Biochemist: The target is the Stage 0 sporulation protein A homolog from Eubacteriales, possibly a single domain of it.

Target sequence: MVIGIIEDDTLLRKSLDISLQNKGYTTILAGSRKEAIKNIDSSVDLLIVDIGLPDGDGINLYQELQKNGRIPAIFLTAKDDEKDMLKAFDIGADDYVVKPFSIKVLL

Starting minibinder: QRRRRLRFLRSFIRETLRIIDFFRELFERKDYDGNLDEIKEEASRRFPGYSDDFLEDAFEVAREVLLRR

Predicted complex (target, then binder):
Amino acid sequence: MVIGIIEDDTLLRKSLDISLQNKGYTTILAGSRKEAIKNIDSSVDLLIVDIGLPDGDGINLYQELQKNGRIPAIFLTAKDDEKDMLKAFDIGADDYVVKPFSIKVLL
Amino acid sequence: QRRRRLRFLRSFIRETLRIIDFFRELFERKDYDGNLDEIKEEASRRFPGYSDDFLEDAFEVAREVLLRR
Repeated sequence: MVIGIIEDDTLLRKSLDISLQNKGYTTILAGSRKEAIKNIDSSVDLLIVDIGLPDGDGINLYQELQKNGRIPAIFLTAKDDEKDMLKAFDIGADDYVVKPFSIKVLL
Repeated sequence: QRRRRLRFLRSFIRETLRIIDFFRELFERKDYDGNLDEIKEEASRRFPGYSDDFLEDAFEVAREVLLRR
């Protein structure tokens, strides 16, 4: 199973990459919209897409990538982005995950 | 079958990101003294529902990104 990871935060991108490879998945990485368009192809079985990319909206990018066929997606979103979650589900996203934030206040 | 696989991956991704964020905060504190065993023990206390193998994998990822080149 080939998983495309579209995330601009280097720690998050590498963390997902290594963790998924350790579980036996093959990964294709992109740190931006331009990289995703270049690197993501028909071999990808699932996308993990950060909504907040430096050069474009991840939801819009997902729609562009689907022109060659539907690819299931899990979106990464900031905690208070209900609007982005509603837009993702409107375009047929399969699921979402809220990105972590600093919780040292909660310790 | 595809739906079940997606739910597993979502949970795995969520758990991985939560643990990595915890390690990110620890590594960014200026008073961190580099005692890696103590950090691993604190992670086990903070995330008691996670296997030791999972926590070790997440710690090695965080260490590779934050403490090494």

Structural biologist: All structures and binding changes here come from computer prediction, not laboratory measurement.

Biochemist: Phe12, in the binder's first helix, rests against target Ser19, Leu20 and Lys23. How does Phe12Arg change predicted affinity?

Structural biologist: It holds steady. Arginine hydrogen-bonds to target Ser19 and Asn22 but brings its positive charge near Lys23, so gains and costs may cancel. Phe12 stays.

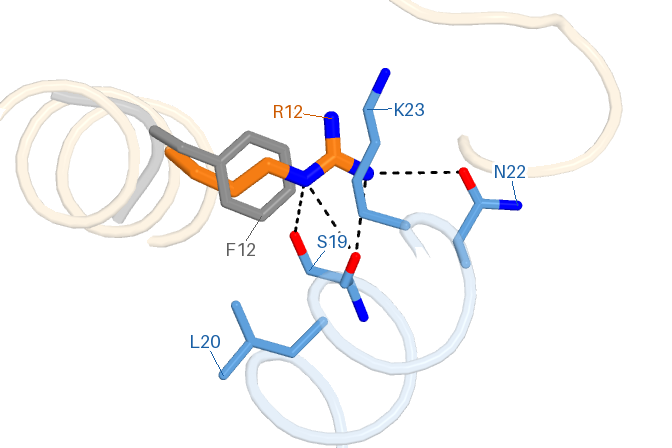
Phe12Arg beside target Ser19, Leu20, Asn22 and Lys23, with the old side chain gray, the new one orange and target residues blue. Each close-up shows one of several predicted models, with close polar atoms joined by dashes; the description keeps to bonds found in a majority of the models.

Biochemist: Binder Arg2 touches target Pro72, Arg10 meets Val97 and forms a salt bridge with Asp95, and Phe54 in helix 3 has no steady partner. Does Arg2Tyr + Arg10Ser + Phe54Leu improve or worsen predicted binding?

Structural biologist: It improves it, making this the current lead. Tyr2 keeps target Pro72, Ser10 hydrogen-bonds to Asp95, and Leu54 makes no steady contact. The salt bridge seems dispensable, though no single swap can take the credit.

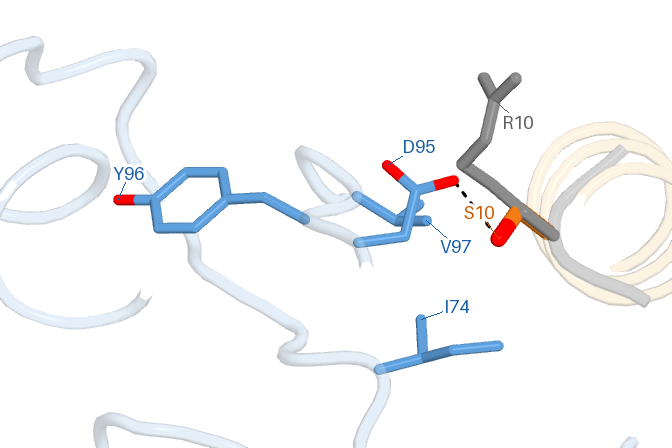
Arg10Ser with target Asp95 and Val97.

Biochemist: Binder Glu25, in helix 1, now lies against target Ile103. Weaker or stronger with Glu25Thr?

Structural biologist: Neither, by prediction. Threonine only grazes target Ser102, suggesting the lost contact matters little at this stage. Glu25 stays.

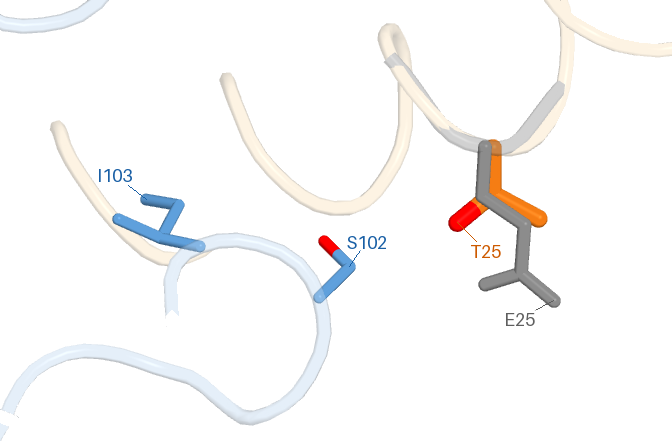
Glu25Thr near target Ser102 and Ile103.

Biochemist: Binder Tyr2 leans on target Pro72. How does the Tyr2Glu variant compare with the current lead?

Structural biologist: It is predicted to bind just as well, and isn't kept. Glutamate finds no steady partner, so this end of helix 1 probably contributes little.

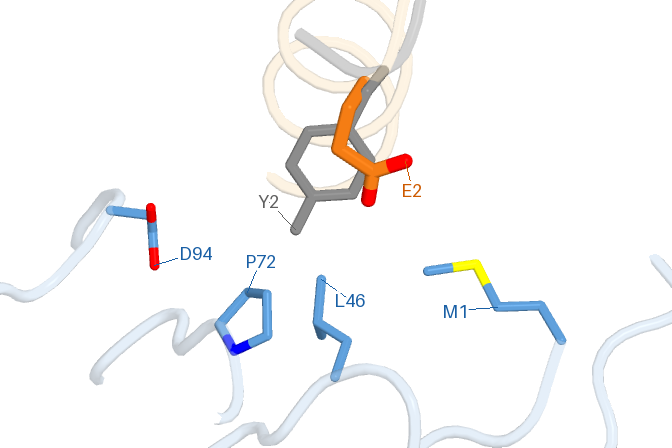
Tyr2Glu near target Pro72 and Asp94.

Biochemist: In helix 3, binder Val65 touches target Leu11 and Lys14. Does Val65Trp retain, exceed or fall short of the current lead's binding?

Structural biologist: It falls short in the prediction and is dropped. Tryptophan may be too bulky here, but the variant can't be placed reliably on the target, so that is tentative.

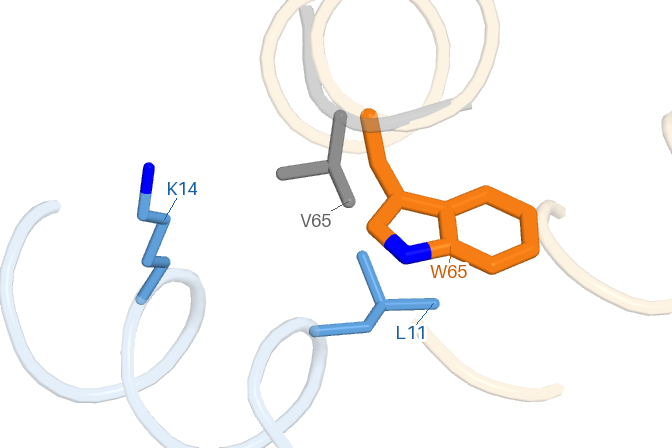
Val65Trp, laid onto the earlier design's pose, beside target Leu11 and Lys14.

Biochemist: In helix 1, binder Arg18 brushes target Pro100 and Asp21 sits against it. With Arg18Asn + Asp21Ala as the only difference, would binding stay the same?

Structural biologist: No, it is expected to increase, and this becomes the current lead. Both contacts persist, and binder Ile13 picks up target Val97. Alanine may suit the nonpolar proline better than a charged group does, but the swaps aren't separated.

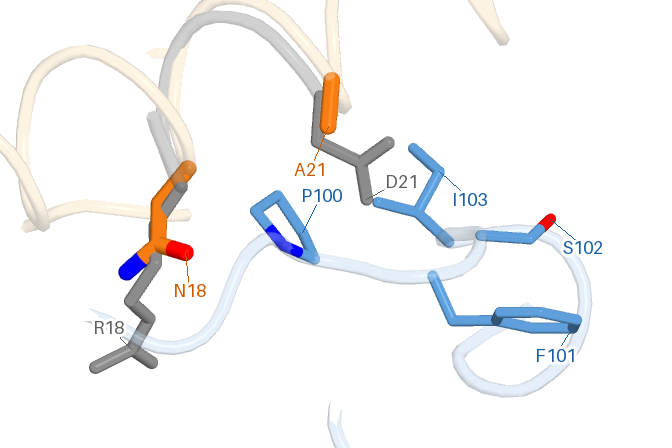
Arg18Asn + Asp21Ala near target Pro100 and Ile103.

Biochemist: Binder Leu17, midway along helix 1, nestles among target Leu12, Leu16, Lys99 and Pro100. What does Leu17Val do to predicted affinity?

Structural biologist: It stays level. Valine loses target Leu16 but keeps the other three, so a smaller hydrophobic residue apparently suffices here. Leu17 remains.

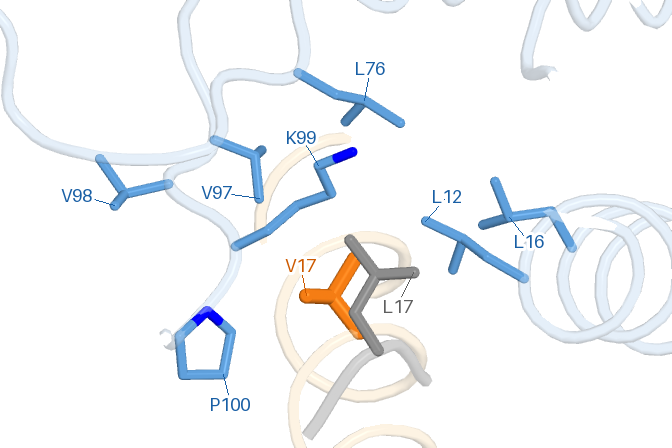
Leu17Val among target Leu12, Leu16, Lys99 and Pro100.

Biochemist: Binder Tyr2 touches target Pro72, Ile13 contacts Leu16, Ile48, Ile74 and Val97, and Ala58 in helix 3 has no steady partner. Does Tyr2Pro + Ile13Val + Ala58Leu help or hurt?

Structural biologist: It helps predicted binding, and all three carry forward. Pro2 loses its contact and Val13 keeps only target Leu16, while Leu58 reaches Ser15 and Ile18. Binder Thr16 also gains a hydrogen bond to target Ser19. The helices may settle better together, but the individual contributions are unknown.

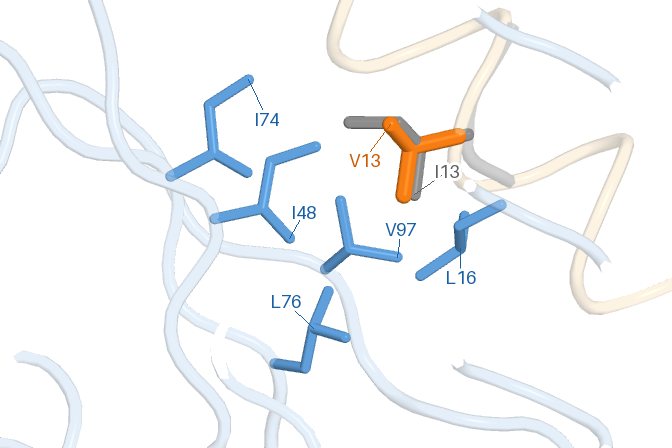
Ile13Val with target Leu16, Ile48, Ile74 and Val97.

Biochemist: Binder Ile20, in helix 1, presses against target Leu11, Leu12 and Ser15. Weaker or stronger with Ile20Ala?

Structural biologist: Stronger in the model, so it is the current lead. Alanine keeps only target Leu11, but binder Leu9 gains target Ile74, and binder Leu17 gains target Leu16 and Leu76. Removing bulk probably lets the neighboring leucines seat more deeply.

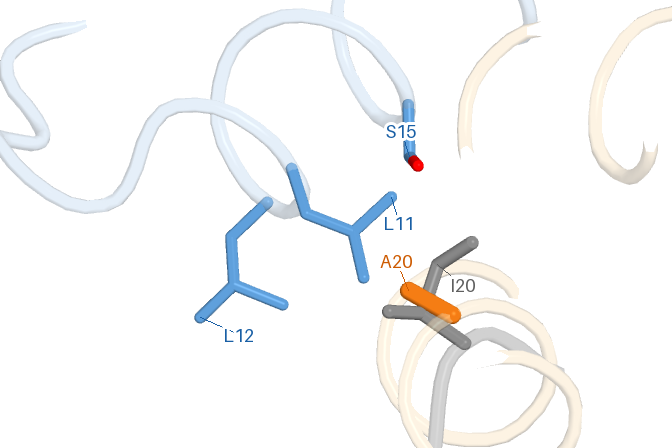
Ile20Ala facing target Leu11, Leu12 and Ser15.

Biochemist: Binder Leu17 now contacts target Leu12, Leu16, Leu76, Lys99 and Pro100. Binder Arg29, in a loop, hydrogen-bonds to the target backbone at Val105 and Leu107, as Arg46 in helix 2 does at Lys104. How does Leu17Tyr + Arg29Trp + Arg46Tyr compare?

Structural biologist: It is predicted to bind far more weakly and is discarded. Tyr17 keeps those neighbors and hydrogen-bonds to target Glu7. Trp29 touches target Lys104 and Tyr46 touches Leu107, but the backbone bonds vanish, plausibly loosening the hold on the target's tail.

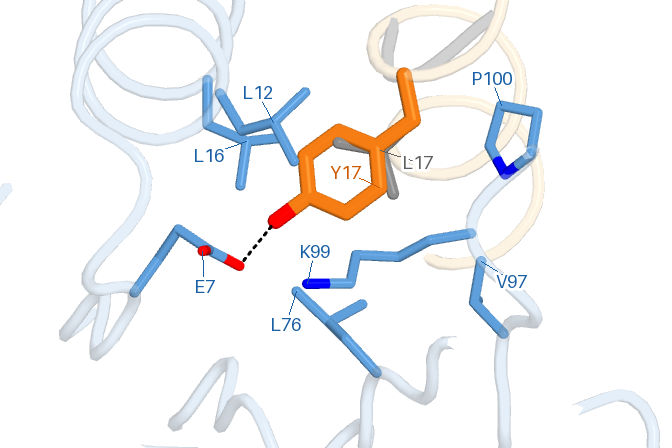
Leu17Tyr with target Glu7, Leu12, Leu16 and Leu76.

Biochemist: Binder Ala21 touches target Pro100 and Ile103, with Leu17 and Arg29 as before. Does Leu17Glu + Ala21Glu + Arg29Ile match, exceed or fall short of the current lead?

Structural biologist: Its predicted binding falls short, so it is dropped. Glu17 loses target Leu16 and Leu76, Glu21 keeps its neighbors, and Ile29 merely skims Val105. Charge against nonpolar surface and the missing backbone bonds could both contribute.

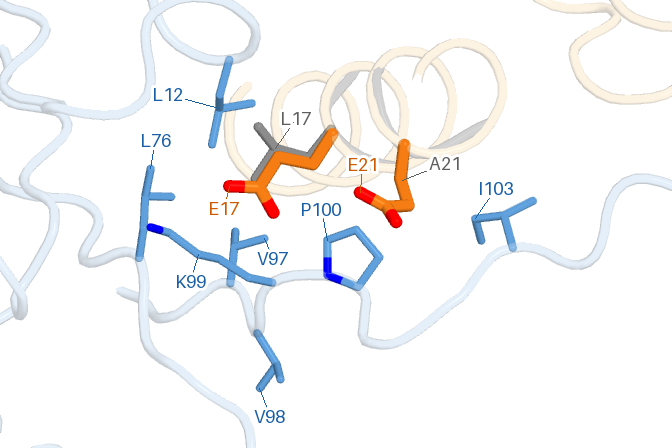
Leu17Glu + Ala21Glu near target Leu12, Pro100 and Ile103.

Biochemist: Binder Glu25 now rests on target Val105, and Arg46 holds the Lys104 backbone. Would Glu25Thr + Arg46Lys leave binding unchanged?

Structural biologist: No, it is expected to decrease, and neither is kept. Thr25 hydrogen-bonds to the target's Ile103 backbone, but Lys46 has no steady contact. Glu25Thr was neutral in an earlier lead, so I suspect the loss of arginine.

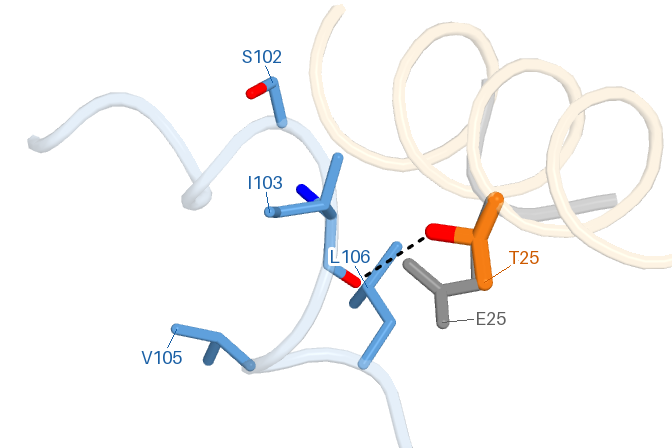
Glu25Thr near target Ile103 and Val105.

Biochemist: Binder Val13 touches target Leu16, Arg24 forms a salt bridge with Asp9 and touches Leu11, and Val65 meets Thr10 and Leu11. What happens to predicted affinity with Val13Phe + Arg24Asn + Val65Phe?

Structural biologist: It falls sharply, and the current lead stands. Phe13 adds target Leu20, Ile48 and Ile74, and Phe65 keeps its partners, but Asn24 lacks the salt bridge. Binder Leu9 also loses target Ile3, Leu46 and Ile74, so added bulk may wedge helix 1 away.

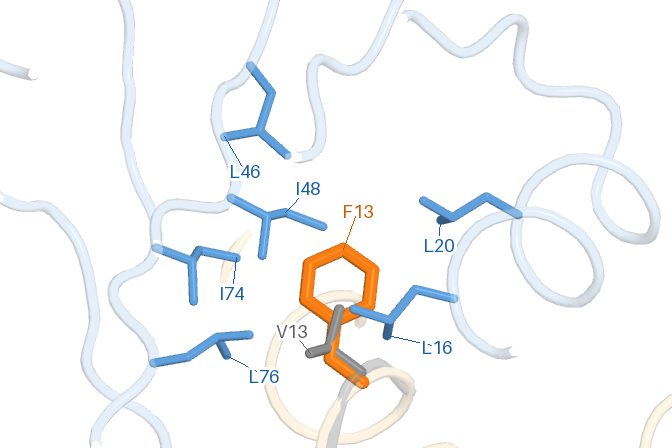
Val13Phe among target Leu16, Leu20, Ile48 and Ile74.

Biochemist: Binder Leu9 sits among target Ile3, Tyr25, Leu46 and Ile74, Ala21 meets Pro100 and Ile103, and Glu38 in helix 2 brushes Leu107. Is Leu9Tyr + Ala21Asp + Glu38Met better or worse?

Structural biologist: Worse for predicted binding, so it is set aside. Tyr9 touches target Met1 and hydrogen-bonds to Tyr25 but loses Ile3 and Ile74. Asp21 loses target Ile103, and Met38 has no steady partner. Poorer hydrophobic fit is a plausible cause.

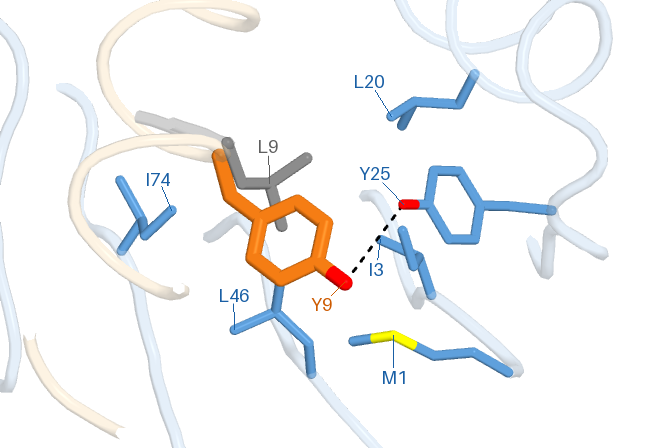
Leu9Tyr with target Met1, Ile3, Tyr25 and Ile74.

Biochemist: Binder Arg24 pairs with target Asp9, Arg29 holds the tail's backbone, and Leu58 touches Ser15. Weaker or stronger with Arg24Pro + Arg29Ala + Leu58Tyr?

Structural biologist: Much weaker, as modelled, and not kept. Tyr58 gains a hydrogen bond to target Ser19, and Pro24 touches Leu11 and Leu106, but both arginines' polar links disappear. Proline may also distort helix 1.

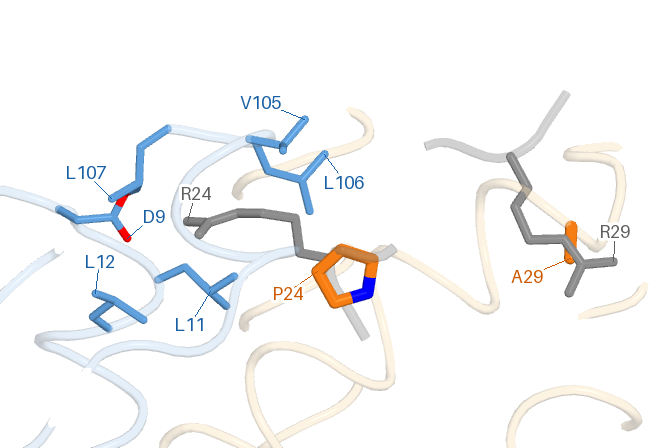
Arg24Pro + Arg29Ala near target Asp9, Leu11, Val105 and Leu107.

Biochemist: Binder Leu6, early in helix 1, contacts target Ile74 and Asp94. How does Leu6Phe compare with the current lead?

Structural biologist: It is predicted to bind equally well. The ring keeps target Asp94 and trades Ile74 for Leu46 and Pro72, apparently an even exchange. Leu6 stays.

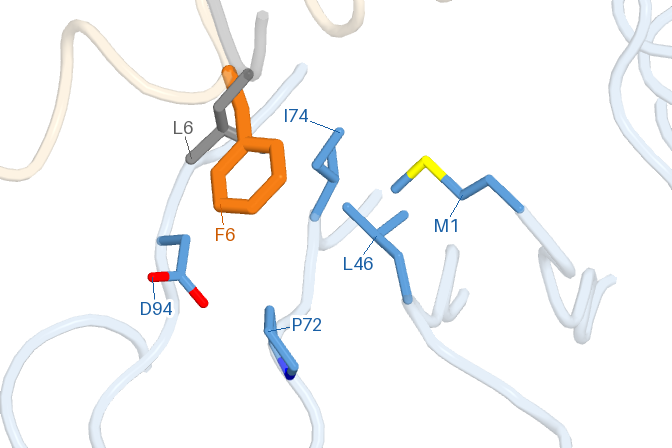
Leu6Phe near target Leu46, Pro72, Ile74 and Asp94.

Biochemist: Binder Glu28, late in helix 1, has no steady target contact. Does Glu28Ile retain, exceed or fall short of the current lead's binding?

Structural biologist: It retains it in the prediction and isn't adopted. Isoleucine finds no partner either, probably because the target is out of reach.

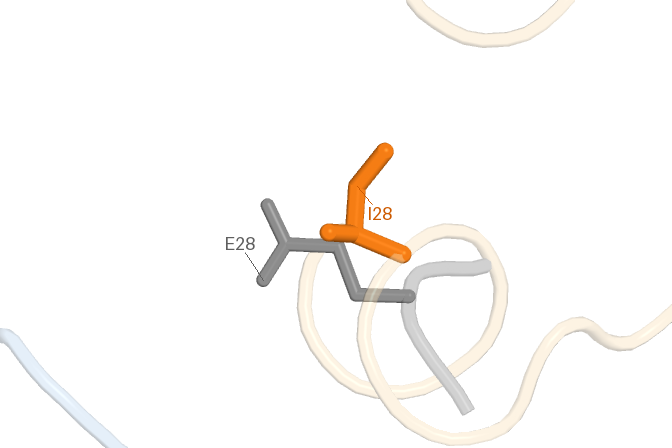
Glu28Ile, with no target residue close enough to draw.

Biochemist: Binder Leu17 still reaches target Leu16 and Leu76, and Arg46 the Lys104 backbone. Would Leu17Val + Arg46Lys leave binding the same?

Structural biologist: No, it is predicted to decrease. Val17 loses both leucines, and Lys46 again has no steady contact. Leu17Val was neutral earlier, which points toward Arg46Lys, although Leu17 has more contacts to lose now.

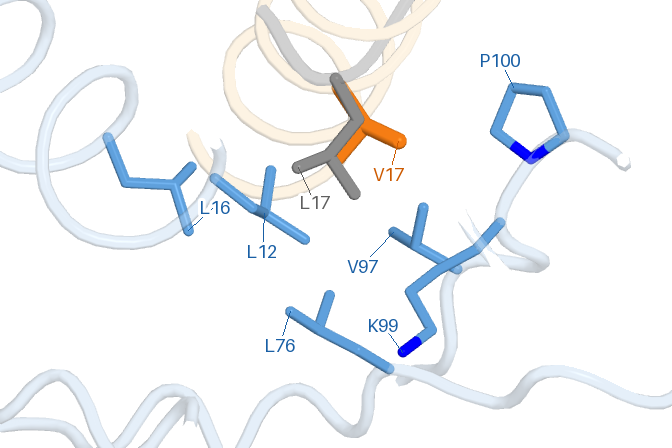
Leu17Val with target Leu12, Leu16, Leu76 and Pro100.

Biochemist: Which design is best overall?

Structural biologist: The Ile20Ala lead, which also carries Arg2Pro + Arg10Ser + Ile13Val + Arg18Asn + Asp21Ala + Phe54Leu + Ala58Leu. It is predicted to bind far better than the start, with a confidently modelled interface.

Final sequence: QPRRRLRFLSSFVRETLNIAAFFRELFERKDYDGNLDEIKEEASRRFPGYSDDLLEDLFEVAREVLLRR

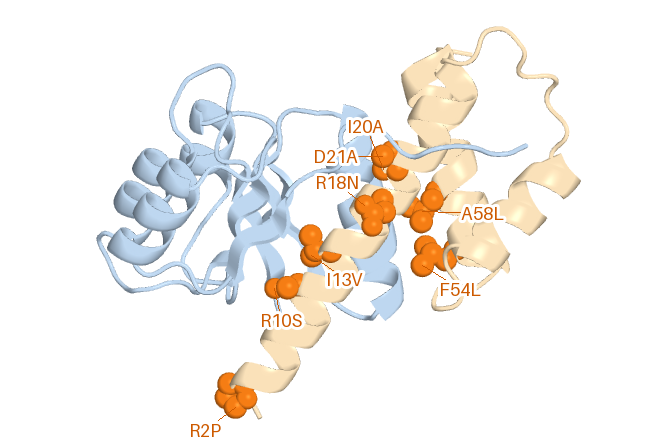
The final complex, with the target pale blue, the binder pale orange and side chains that differ from the start as orange spheres.

Biochemist: What does this target want from a binder?

Structural biologist: The predictions favor a helix with modest hydrophobic side chains: binder Leu9 against target Ile3, Leu46 and Ile74, Val13 against Leu16, and Leu17 against Leu12, Leu16 and Leu76. Alanine suits binder position 20, the only gain isolated to one swap, and probably position 21. Binder Leu54, Leu58, Val61 and Val65 cover the target helix from Thr10 to Asn22.

They also favor keeping binder Arg24 for target Asp9, and Arg29 and Arg46 for the backbone of the target's tail. Even lysine fails to reproduce Arg46's hydrogen bond. Binder positions 2, 6, 12 and 28 look tolerant.

Avoid large rings at binder position 65. Rings at 9, 13 and 17, acids at 17 and 21, and proline at 24 also look unfavorable, though that evidence comes only from combined swaps.